A lone cysteine sits near the end of a greasy helix at the start of this target, a lipoprotein from Nonlabens (the sequence may cover just one domain). The site takes in that helix and nearby loops bearing tyrosines and basic residues.

Target sequence: MKRFLVLFVLIVVLSCAHRNYTYVQSPSYVLKPGDTLFTFNENAVQGKWLINYPSDKSYVIYKDGYRLNKENNFTKNENQKYVLKMDSIFYFRNSKVYSGKLLFQTYKELKINWGNSETISYYRPKVRVK

The starting design is a 94-residue minibinder that meets the site with its second and third helices and the loop between them.

Starting sequence: HHHHRRRWRRLGRRGRRRERRRHMRKIIRHMIKIVRIARKMRRQLDEVYEQGEEDGNKKEDVEEVARKVRRKHLRKIARELRKMLREADKYDAL

Computed backbone of the complex, before any changes:
């Protein structure tokens, strides 16, 4: 009996533990810990950034030329076209152009000055088990 | 010299069949629990990979968390398997 039970458990474990998940590593994640960018890199900015770390209620997502901003629980699916040029980001909202300057980007932090005294540090969400 | 008689008795055919069914039910309960733990592990792994990809996390960081999830649940499965094999020994001894 024992050989059958061990084989059963092995099959169950292999089926559940060896999921062949093809993780599509975004090209955006070429930065190593310790690397710092002072100009925008399209690939490095991609993905989700939290506005009020560690809270995940306000965030920005950069994907394929579009910026999705969720701030202060005013959720609208507003895919804003954006353009990166050197240290500047430009995005289009309500027929107006807004701009910001990259102060620096690391593996975990994206710091942008949006003009006047509006400087925001954005952080990558941590990898978590829910 | 006798304070305690050796307390063992051979079960009759009906008693042995009853005990075999009892041990089999325990074995089945352990099997069900192992499946439940494994399904939870798979669900958590799926969530880790899915969320990491959405957030743009580094593959190596996602894989580290996934390894921790596997190890945690595999330890639980190993404990349950040992209990189940002990019941299987009792079943086979009848």
């Amino acid at each position: 009996m024992k050989r059958f039970l061990v084989l059963f458990v092995l099959i169950v474990v292999l089926s559940c533990a060896h999921r062949n998940y093809t993780y599509v590593q975004s090209p955006s994640y070429v930065l190593k810990p310790g690397d710092t960018l002072f100009t925008f890199n399209e690939n490095a900015v991609q993905g989700k950034w939290l506005i009020n770390y560690p809270s995940d209620k306000s965030y920005v997502i950069y994907k394929d030329g579009y910026r999705l901003n969720k701030e202060n629980n005013f959720t609208k699916n507003e895919n804003q076209k954006y353009v990166l040029k050197m240290d500047s980001i430009f995005y289009f909202r309500n027929s107006k152009v807004y701009s910001g300057k990259l102060l620096f980007q690391t593996y975990k932090e994206l710091k942008i000055n949006w003009g006047n005294s509006e400087t925001i540090s954005y952080y990558r969400p941590k990898v978590r088990v829910k | 010299h006798h304070h305690h008689r050796r307390r063992w008795r051979r079960l009759g055919r009906r008693g042995r069949r009853r005990e075999r069914r009892r041990h089999m039910r325990k074995i089945i309960r352990h099997m069900i629990k192992i499946v439940r733990i494994a399904r939870k592990m798979r669900r958590q792994l799926d969530e880790v990979y899915e969320q990491g990809e959405e957030d743009g996390n580094k593959k190596e960081d996602v894989e580290e968390v996934a390894r921790k999830v596997r190890r945690k649940h595999l330890r639980k499965i190993a404990r349950e398997l040992r209990k189940m094999l002990r019941e299987a020994d009792k079943y086979d001894a009848l």

All structures and outcomes here are model predictions, untested by experiment. Each design is made from, and compared with, the best so far, called the reference. Changes are always to the binder.

Is R42K predicted to improve or worsen binding? R42, in the binder's second helix, rests on the target's C16, close to the like charge of target R19.

Result: It improves predicted binding and becomes the reference. K42 still rests on C16 but no longer crowds R19, and binder Q51 gains a hydrogen bond to the backbone of target K126. Lysine is also positive, so the benefit may come from where its charge sits.

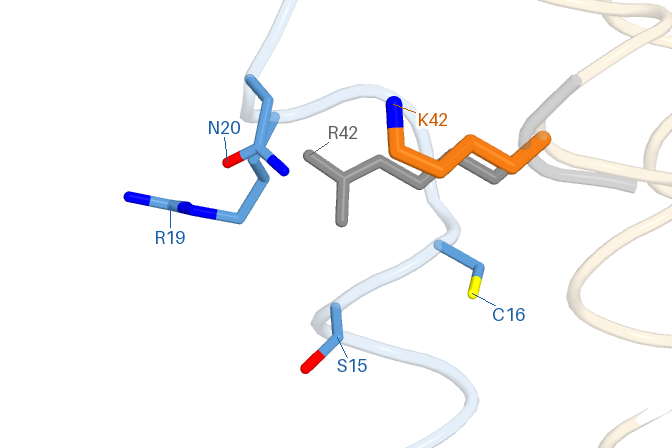
R42K near target C16 and R19, with the old side chain gray, the new one orange and target residues blue. Each close-up shows one of several predicted models, with close polar atoms joined by dashes; a bond that most other predictions lack is treated as absent in the text.

Does D55N give the target a stronger predicted partner? D55, at the end of the second helix, lies against target K48 and P125, and its backbone hydrogen-bonds to K48 and R124.

Result: Yes, a stronger one in the model, and the change is kept. N55 retains those hydrogen bonds and the P125 contact but no longer leans on K48. Binder L45 now meets target A17, while V48 and Q51 meet target V127, though Q51 loses its bond to K126. Losing a negative charge among basic residues is not an obvious gain; perhaps the neutral amide lets the helix settle better.

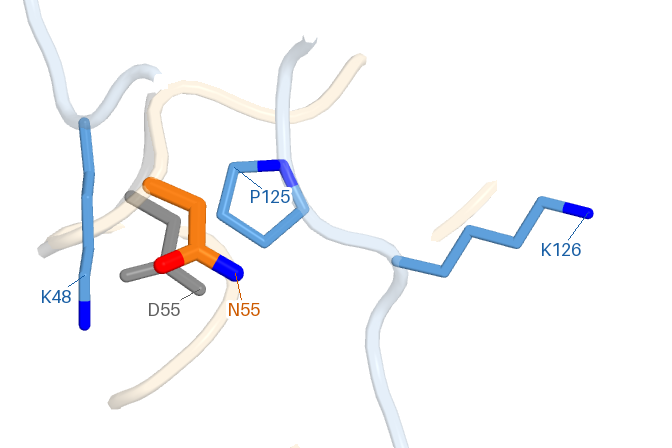
D55N beside target K48, P125 and K126.

Would K58R together with D61E strengthen the modelled grip? K58, in the binder's loop, lies on target Y29 and Y107, while D61, in the third helix, only grazes Y107.

Result: Yes, predicted binding strengthens, and both changes enter the reference. R58 hydrogen-bonds to the backbone of target L31 and lies against P33 and Y107. E61 just brushes target P125, K126 and V127. Arginine's new bond is a plausible contributor, but neither change can be credited alone.

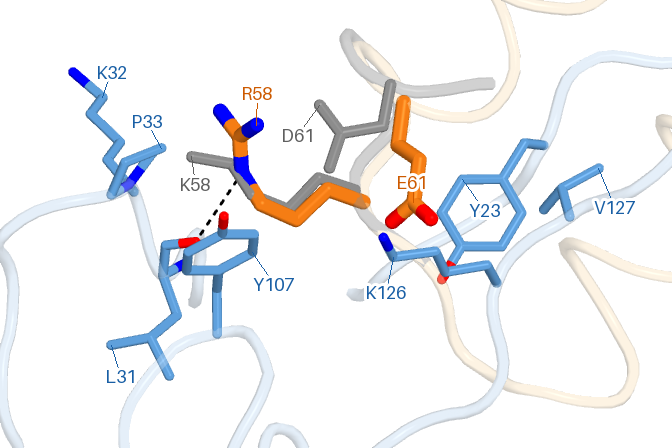
K58R and D61E among target L31, P33, Y107, K126 and V127.

Does G56A affect predicted binding? G56, in the loop, has only glancing contact with target Y23, Q25, Q46, G47 and R124.

Result: It doesn't appear to, so the reference stands. A56 skims Q46, G47 and R124. Binder E54 gains a salt bridge with target K48, while binder E63 loses one with target R19. There seems to be room for a methyl group, but little for it to hold.

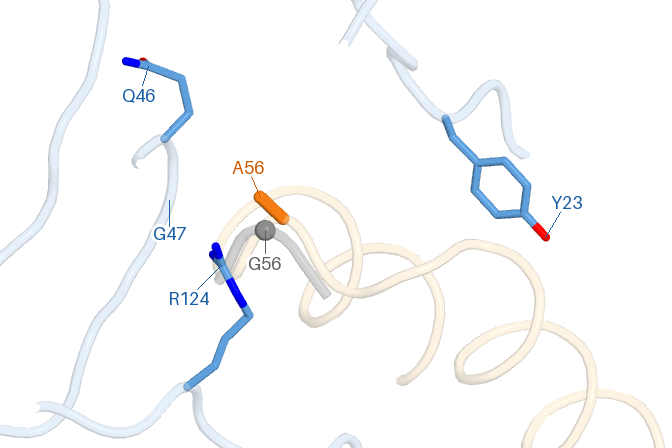
G56A near target Y23, Q46, G47 and R124.

How does N55M compare with the reference? N55 touches target P125 and holds K48 and R124 through backbone hydrogen bonds.

Result: It probably underperforms, and N55 stays. M55 keeps the backbone bonds and spreads over K48, P125 and V127, while the bridge from binder E63 to R19 disappears. Extra contact does not help here, perhaps because a long, oily side chain suits this polar spot poorly.

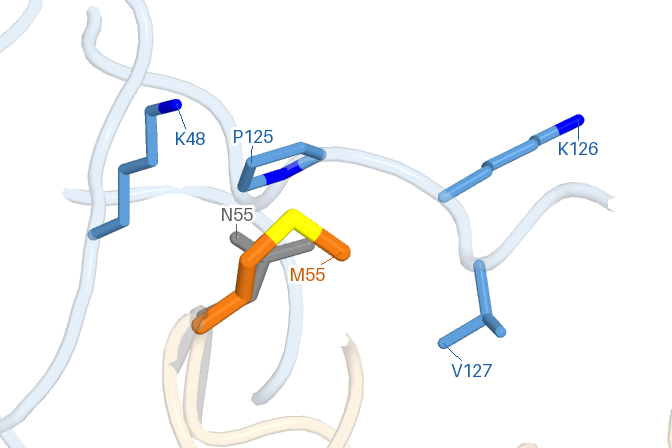
N55M beside target K48, P125 and V127.

Does predicted binding drop with L85R? L85, in the third helix, nestles against K2, L5 and V6 of the target's helix.

Result: Yes, it drops sharply, and the change is discarded. R85 gives up that packing and brings a positive charge close to K2. Binder I27 also loses target L5, R70 loses its hydrogen bond to target A17, and E63 its bridge to R19. Lost hydrophobic contact and charge repulsion probably act together.

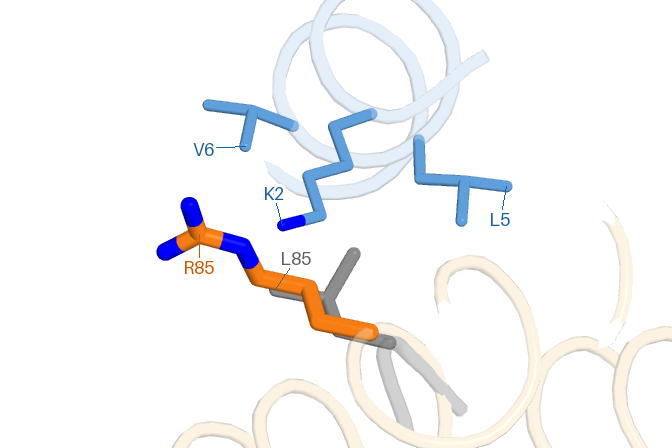
L85R facing target K2, L5 and V6.

Are I34L and L45D together expected to improve or worsen binding? Both sit in the second helix, I34 against target V9 and L45 against target A17.

Result: They worsen predicted binding, and neither is kept. L34 reaches V12 as well as V9, but D45 leaves A17 and hardly reaches R19. Binder L85 slips off target V6, and R70 loses its bond to A17. Putting a charge in place of a hydrophobic contact may be costly, though either change could be responsible.

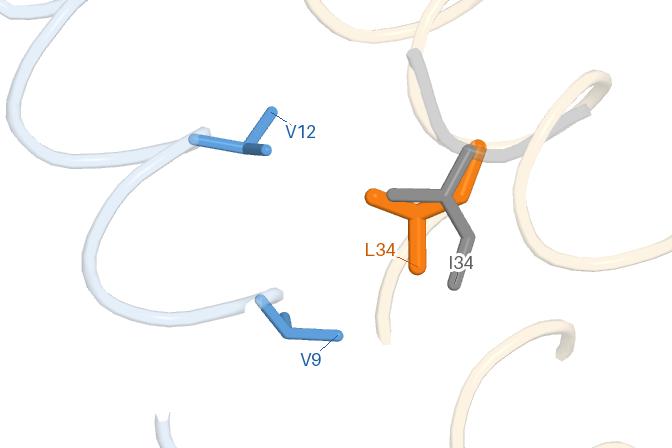
I34L beside target V9 and V12.

Would A38V with D89I make a stronger partner in the model? A38, in the second helix, sits against target C16. D89, in the third, touches target K2 and forms a salt bridge with it.

Result: No, a weaker predicted partner, so the reference holds. V38 only grazes V12, S15 and C16, and I89 has no lasting target contact. Binder I34 shifts from V9 to F8 and V12, while I27 loses L5 and M41 loses A17. Valine's bulk may displace the target helix, and the missing salt bridge may also matter; the two cannot be separated.

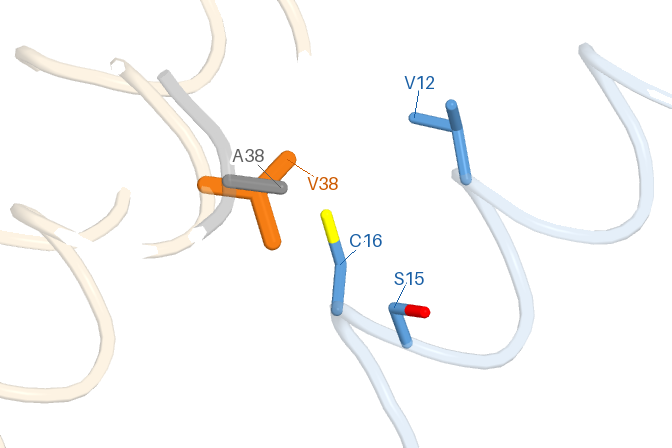
A38V next to target V12, S15 and C16.

Would E53N tighten the predicted grip? E53, late in the second helix, rests on target Y23.

Result: No, modelled binding stays roughly where it was, and E53 remains. N53 rests on target V24 instead. One contact replaces another, which suggests the negative charge is not essential.

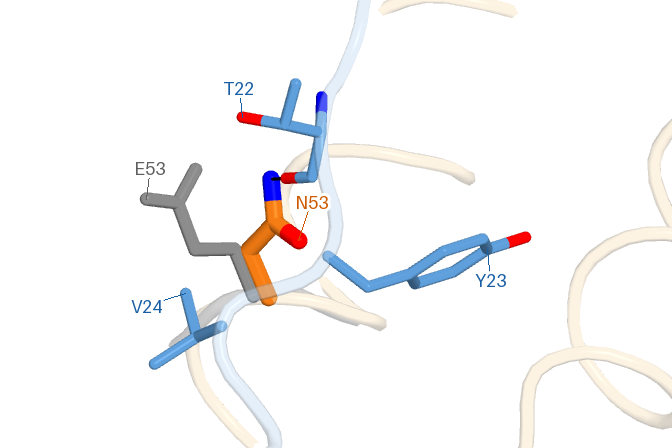
E53N near target Y23 and V24.

Does R70Y make a difference to computed binding? R70, in the third helix, hydrogen-bonds to the backbone of target A17.

Result: It doesn't appear to, and the reference is unchanged. Y70 lies against A17, while binder M41 loses its own contact with that residue. Packing by the ring may make up for what is lost.

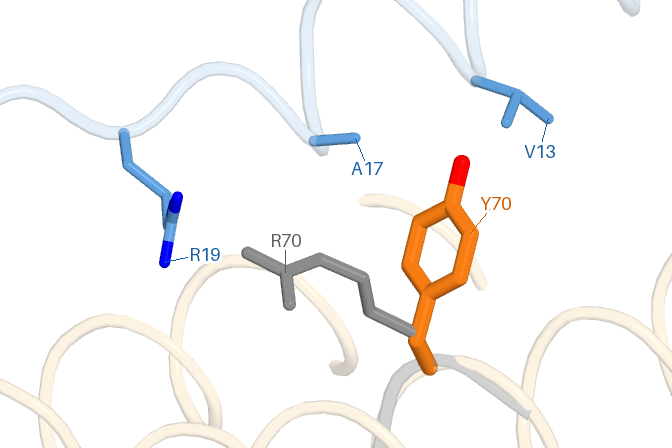
R70Y near target V13, A17 and R19.

How does K59Y fare against the reference? K59, at the start of the third helix, lies on target Y23, near the positive charge of target R19.

Result: It probably matches the reference and is not adopted. Y59 keeps the Y23 contact and removes the like-charge pairing. That brings no predicted gain, so any repulsion here may be mild.

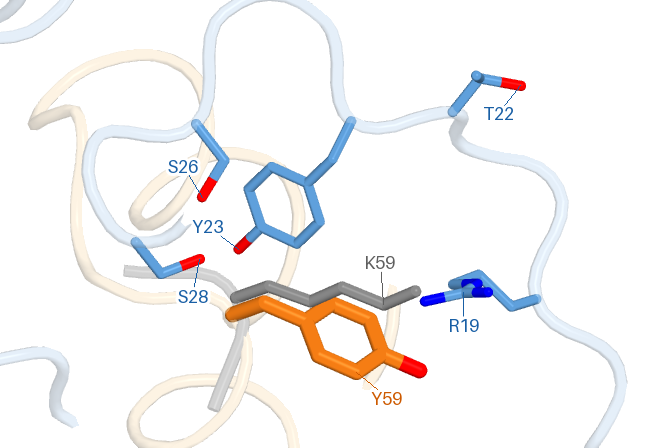
K59Y beside target R19 and Y23.

Does modelled binding fall with R58Y? In the loop, R58 hydrogen-bonds to the backbone of target L31 and touches P33 and Y107.

Result: No, it holds steady, and R58 is retained. Y58 loses the hydrogen bond but lies across L31, K32, P33 and Y107. Binder K59 comes off target Y23, and E63 off R19. The broad ring's packing seems able to replace arginine's polar contact.

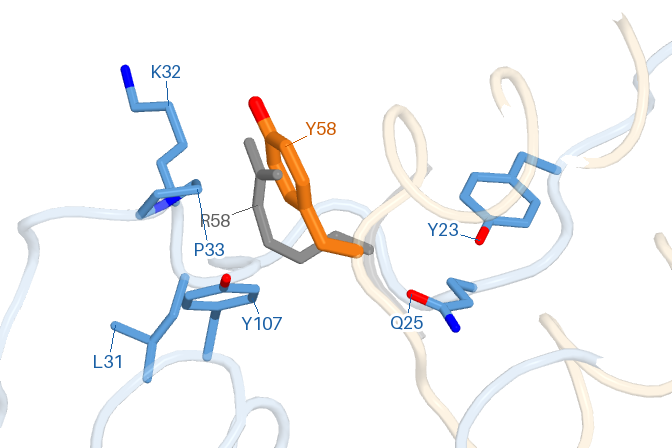
R58Y among target L31, K32, P33 and Y107.

Is D89E predicted to help or hurt binding? D89, near the binder's C-terminus, touches target K2 and pairs with its charge.

Result: Neither; it looks neutral, and D89 stays. E89 keeps both the contact and the salt bridge. Binder A88 picks up target M1, while Y49 loses target R19. A flexible lysine can presumably reach an acid of either length.

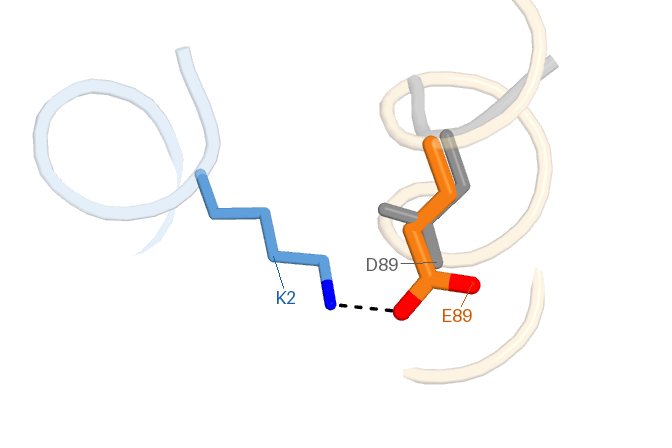
D89E beside target K2.

Does N55I offer the target a stronger predicted partner? N55 caps the second helix's contacts, touching target P125 and bonding through its backbone to K48 and R124.

Result: No, a much weaker one in the model, and it is set aside. I55 presses on K48 and P125 and keeps the backbone bond to K48, but loses the one to R124. Isoleucine branches right next to the backbone and may hinder the shape this bond needs. That would fit a larger loss than with methionine, which keeps it.

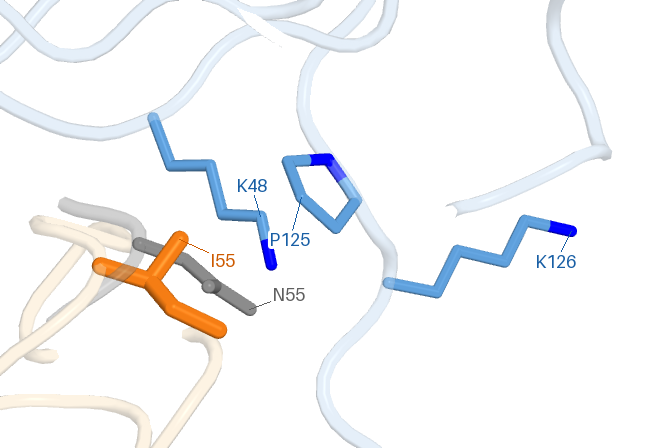
N55I beside target K48, P125 and K126.

Would N57V strengthen the computed grip? N57, in the loop, touches target V127, hydrogen-bonds to the backbone of P125, and uses its own backbone to bond with Y23.

Result: No, it weakens the predicted grip, so N57 stays. V57 keeps the Y23 bond and the V127 contact, and binder N55 now leans on target K48. Valine's side chain cannot hydrogen-bond to P125, which is the likeliest cause.

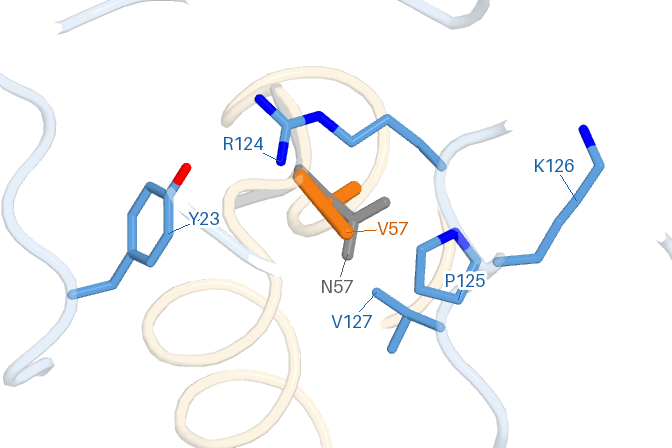
N57V among target Y23, P125 and V127.

Does I34M affect binding in the model? I34, in the second helix, sits against V9 on the target's greasy helix.

Result: It seems to: predicted binding weakens, and I34 is retained. M34 still touches V9, but binder L85 loses target L5 and E63 loses its bridge to R19. The local contact does not explain the result. Isoleucine's compact shape may seat the helices better, which would also fit the earlier design containing I34L.

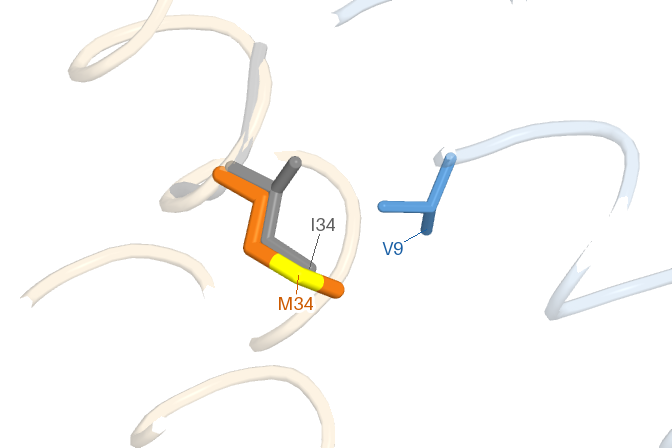
I34M against target V9.

How do N55D and E63M together compare with the reference? N55 touches target P125 and makes backbone bonds to K48 and R124, while E63, in the third helix, forms a salt bridge with target R19.

Result: They probably underperform, and neither is carried forward. D55 keeps the backbone bonds and leans on K48 again, and binder V48 and Q51 lose target V127. M63 finds no stable contact, though binder D46 takes over the bridge to R19. The result agrees with the earlier preference for asparagine over aspartate, but E63M's share is unknown.

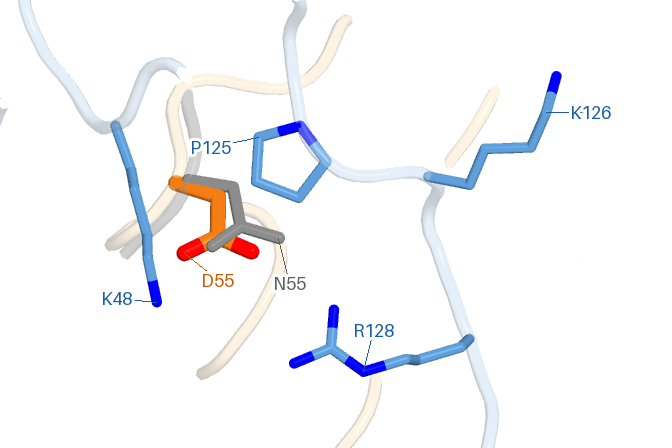
N55D near target K48, P125 and K126.

Does predicted binding decline with R58L? R58 reaches from the loop to target P33 and Y107 and hydrogen-bonds to the backbone of L31.

Result: No, it holds level, and the reference stands. L58 touches L31 and Y107 without the hydrogen bond. Binder K59 leaves target Y23, and D46 replaces E63 as R19's partner. As with tyrosine, covering L31 and Y107 appears to be enough.

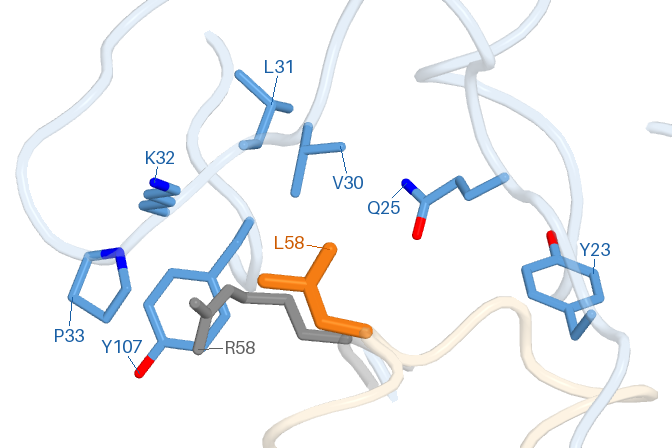
R58L near target L31, P33 and Y107.

The best design overall carries R42K, D55N, K58R and D61E. It is predicted to bind far better than the starting design, and its interface is modelled with confidence.

Final sequence: HHHHRRRWRRLGRRGRRRERRRHMRKIIRHMIKIVRIARKMKRQLDEVYEQGEENGNRKEEVEEVARKVRRKHLRKIARELRKMLREADKYDAL

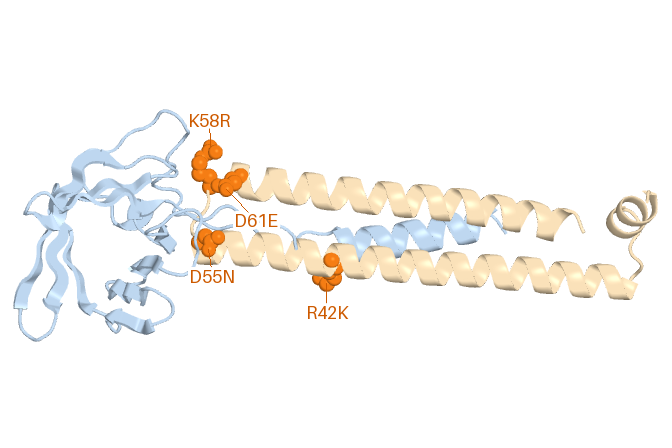
The final complex, with the target pale blue, the binder pale orange and the side chains that differ from the start as orange spheres.

What does this target want from a binder? The predictions favor a hydrophobic face along its first helix, from M1 to A17, supplied by binder M24, I27, M31, I34, V35, A38, M41, L45, L74, I77, L81, M84 and L85. They prefer isoleucine to methionine at 34, and leucine by a wide margin to arginine at 85, beside target K2. Alanine at 38, leucine at 45 and an acid at 89 are the cautious choices, although their unfavorable replacements come only in pairs. Lysine beats arginine at 42, near target C16 and R19.

At the target's loops, the predictions favor small, neutral, polar side chains: asparagine at binder 55, where the backbone bonds to target K48 and R124, and at 57, where the side chain bonds to P125. Hydrophobic replacements are best avoided at both, especially isoleucine at 55, where aspartate also falls short. Position 58 accepts arginine, tyrosine or leucine against target L31 and Y107, and positions 53, 56, 59 and 70 tolerate the substitutions tried. The salt bridge from binder E63 to target R19 seems dispensable, since some designs lose it with no predicted cost.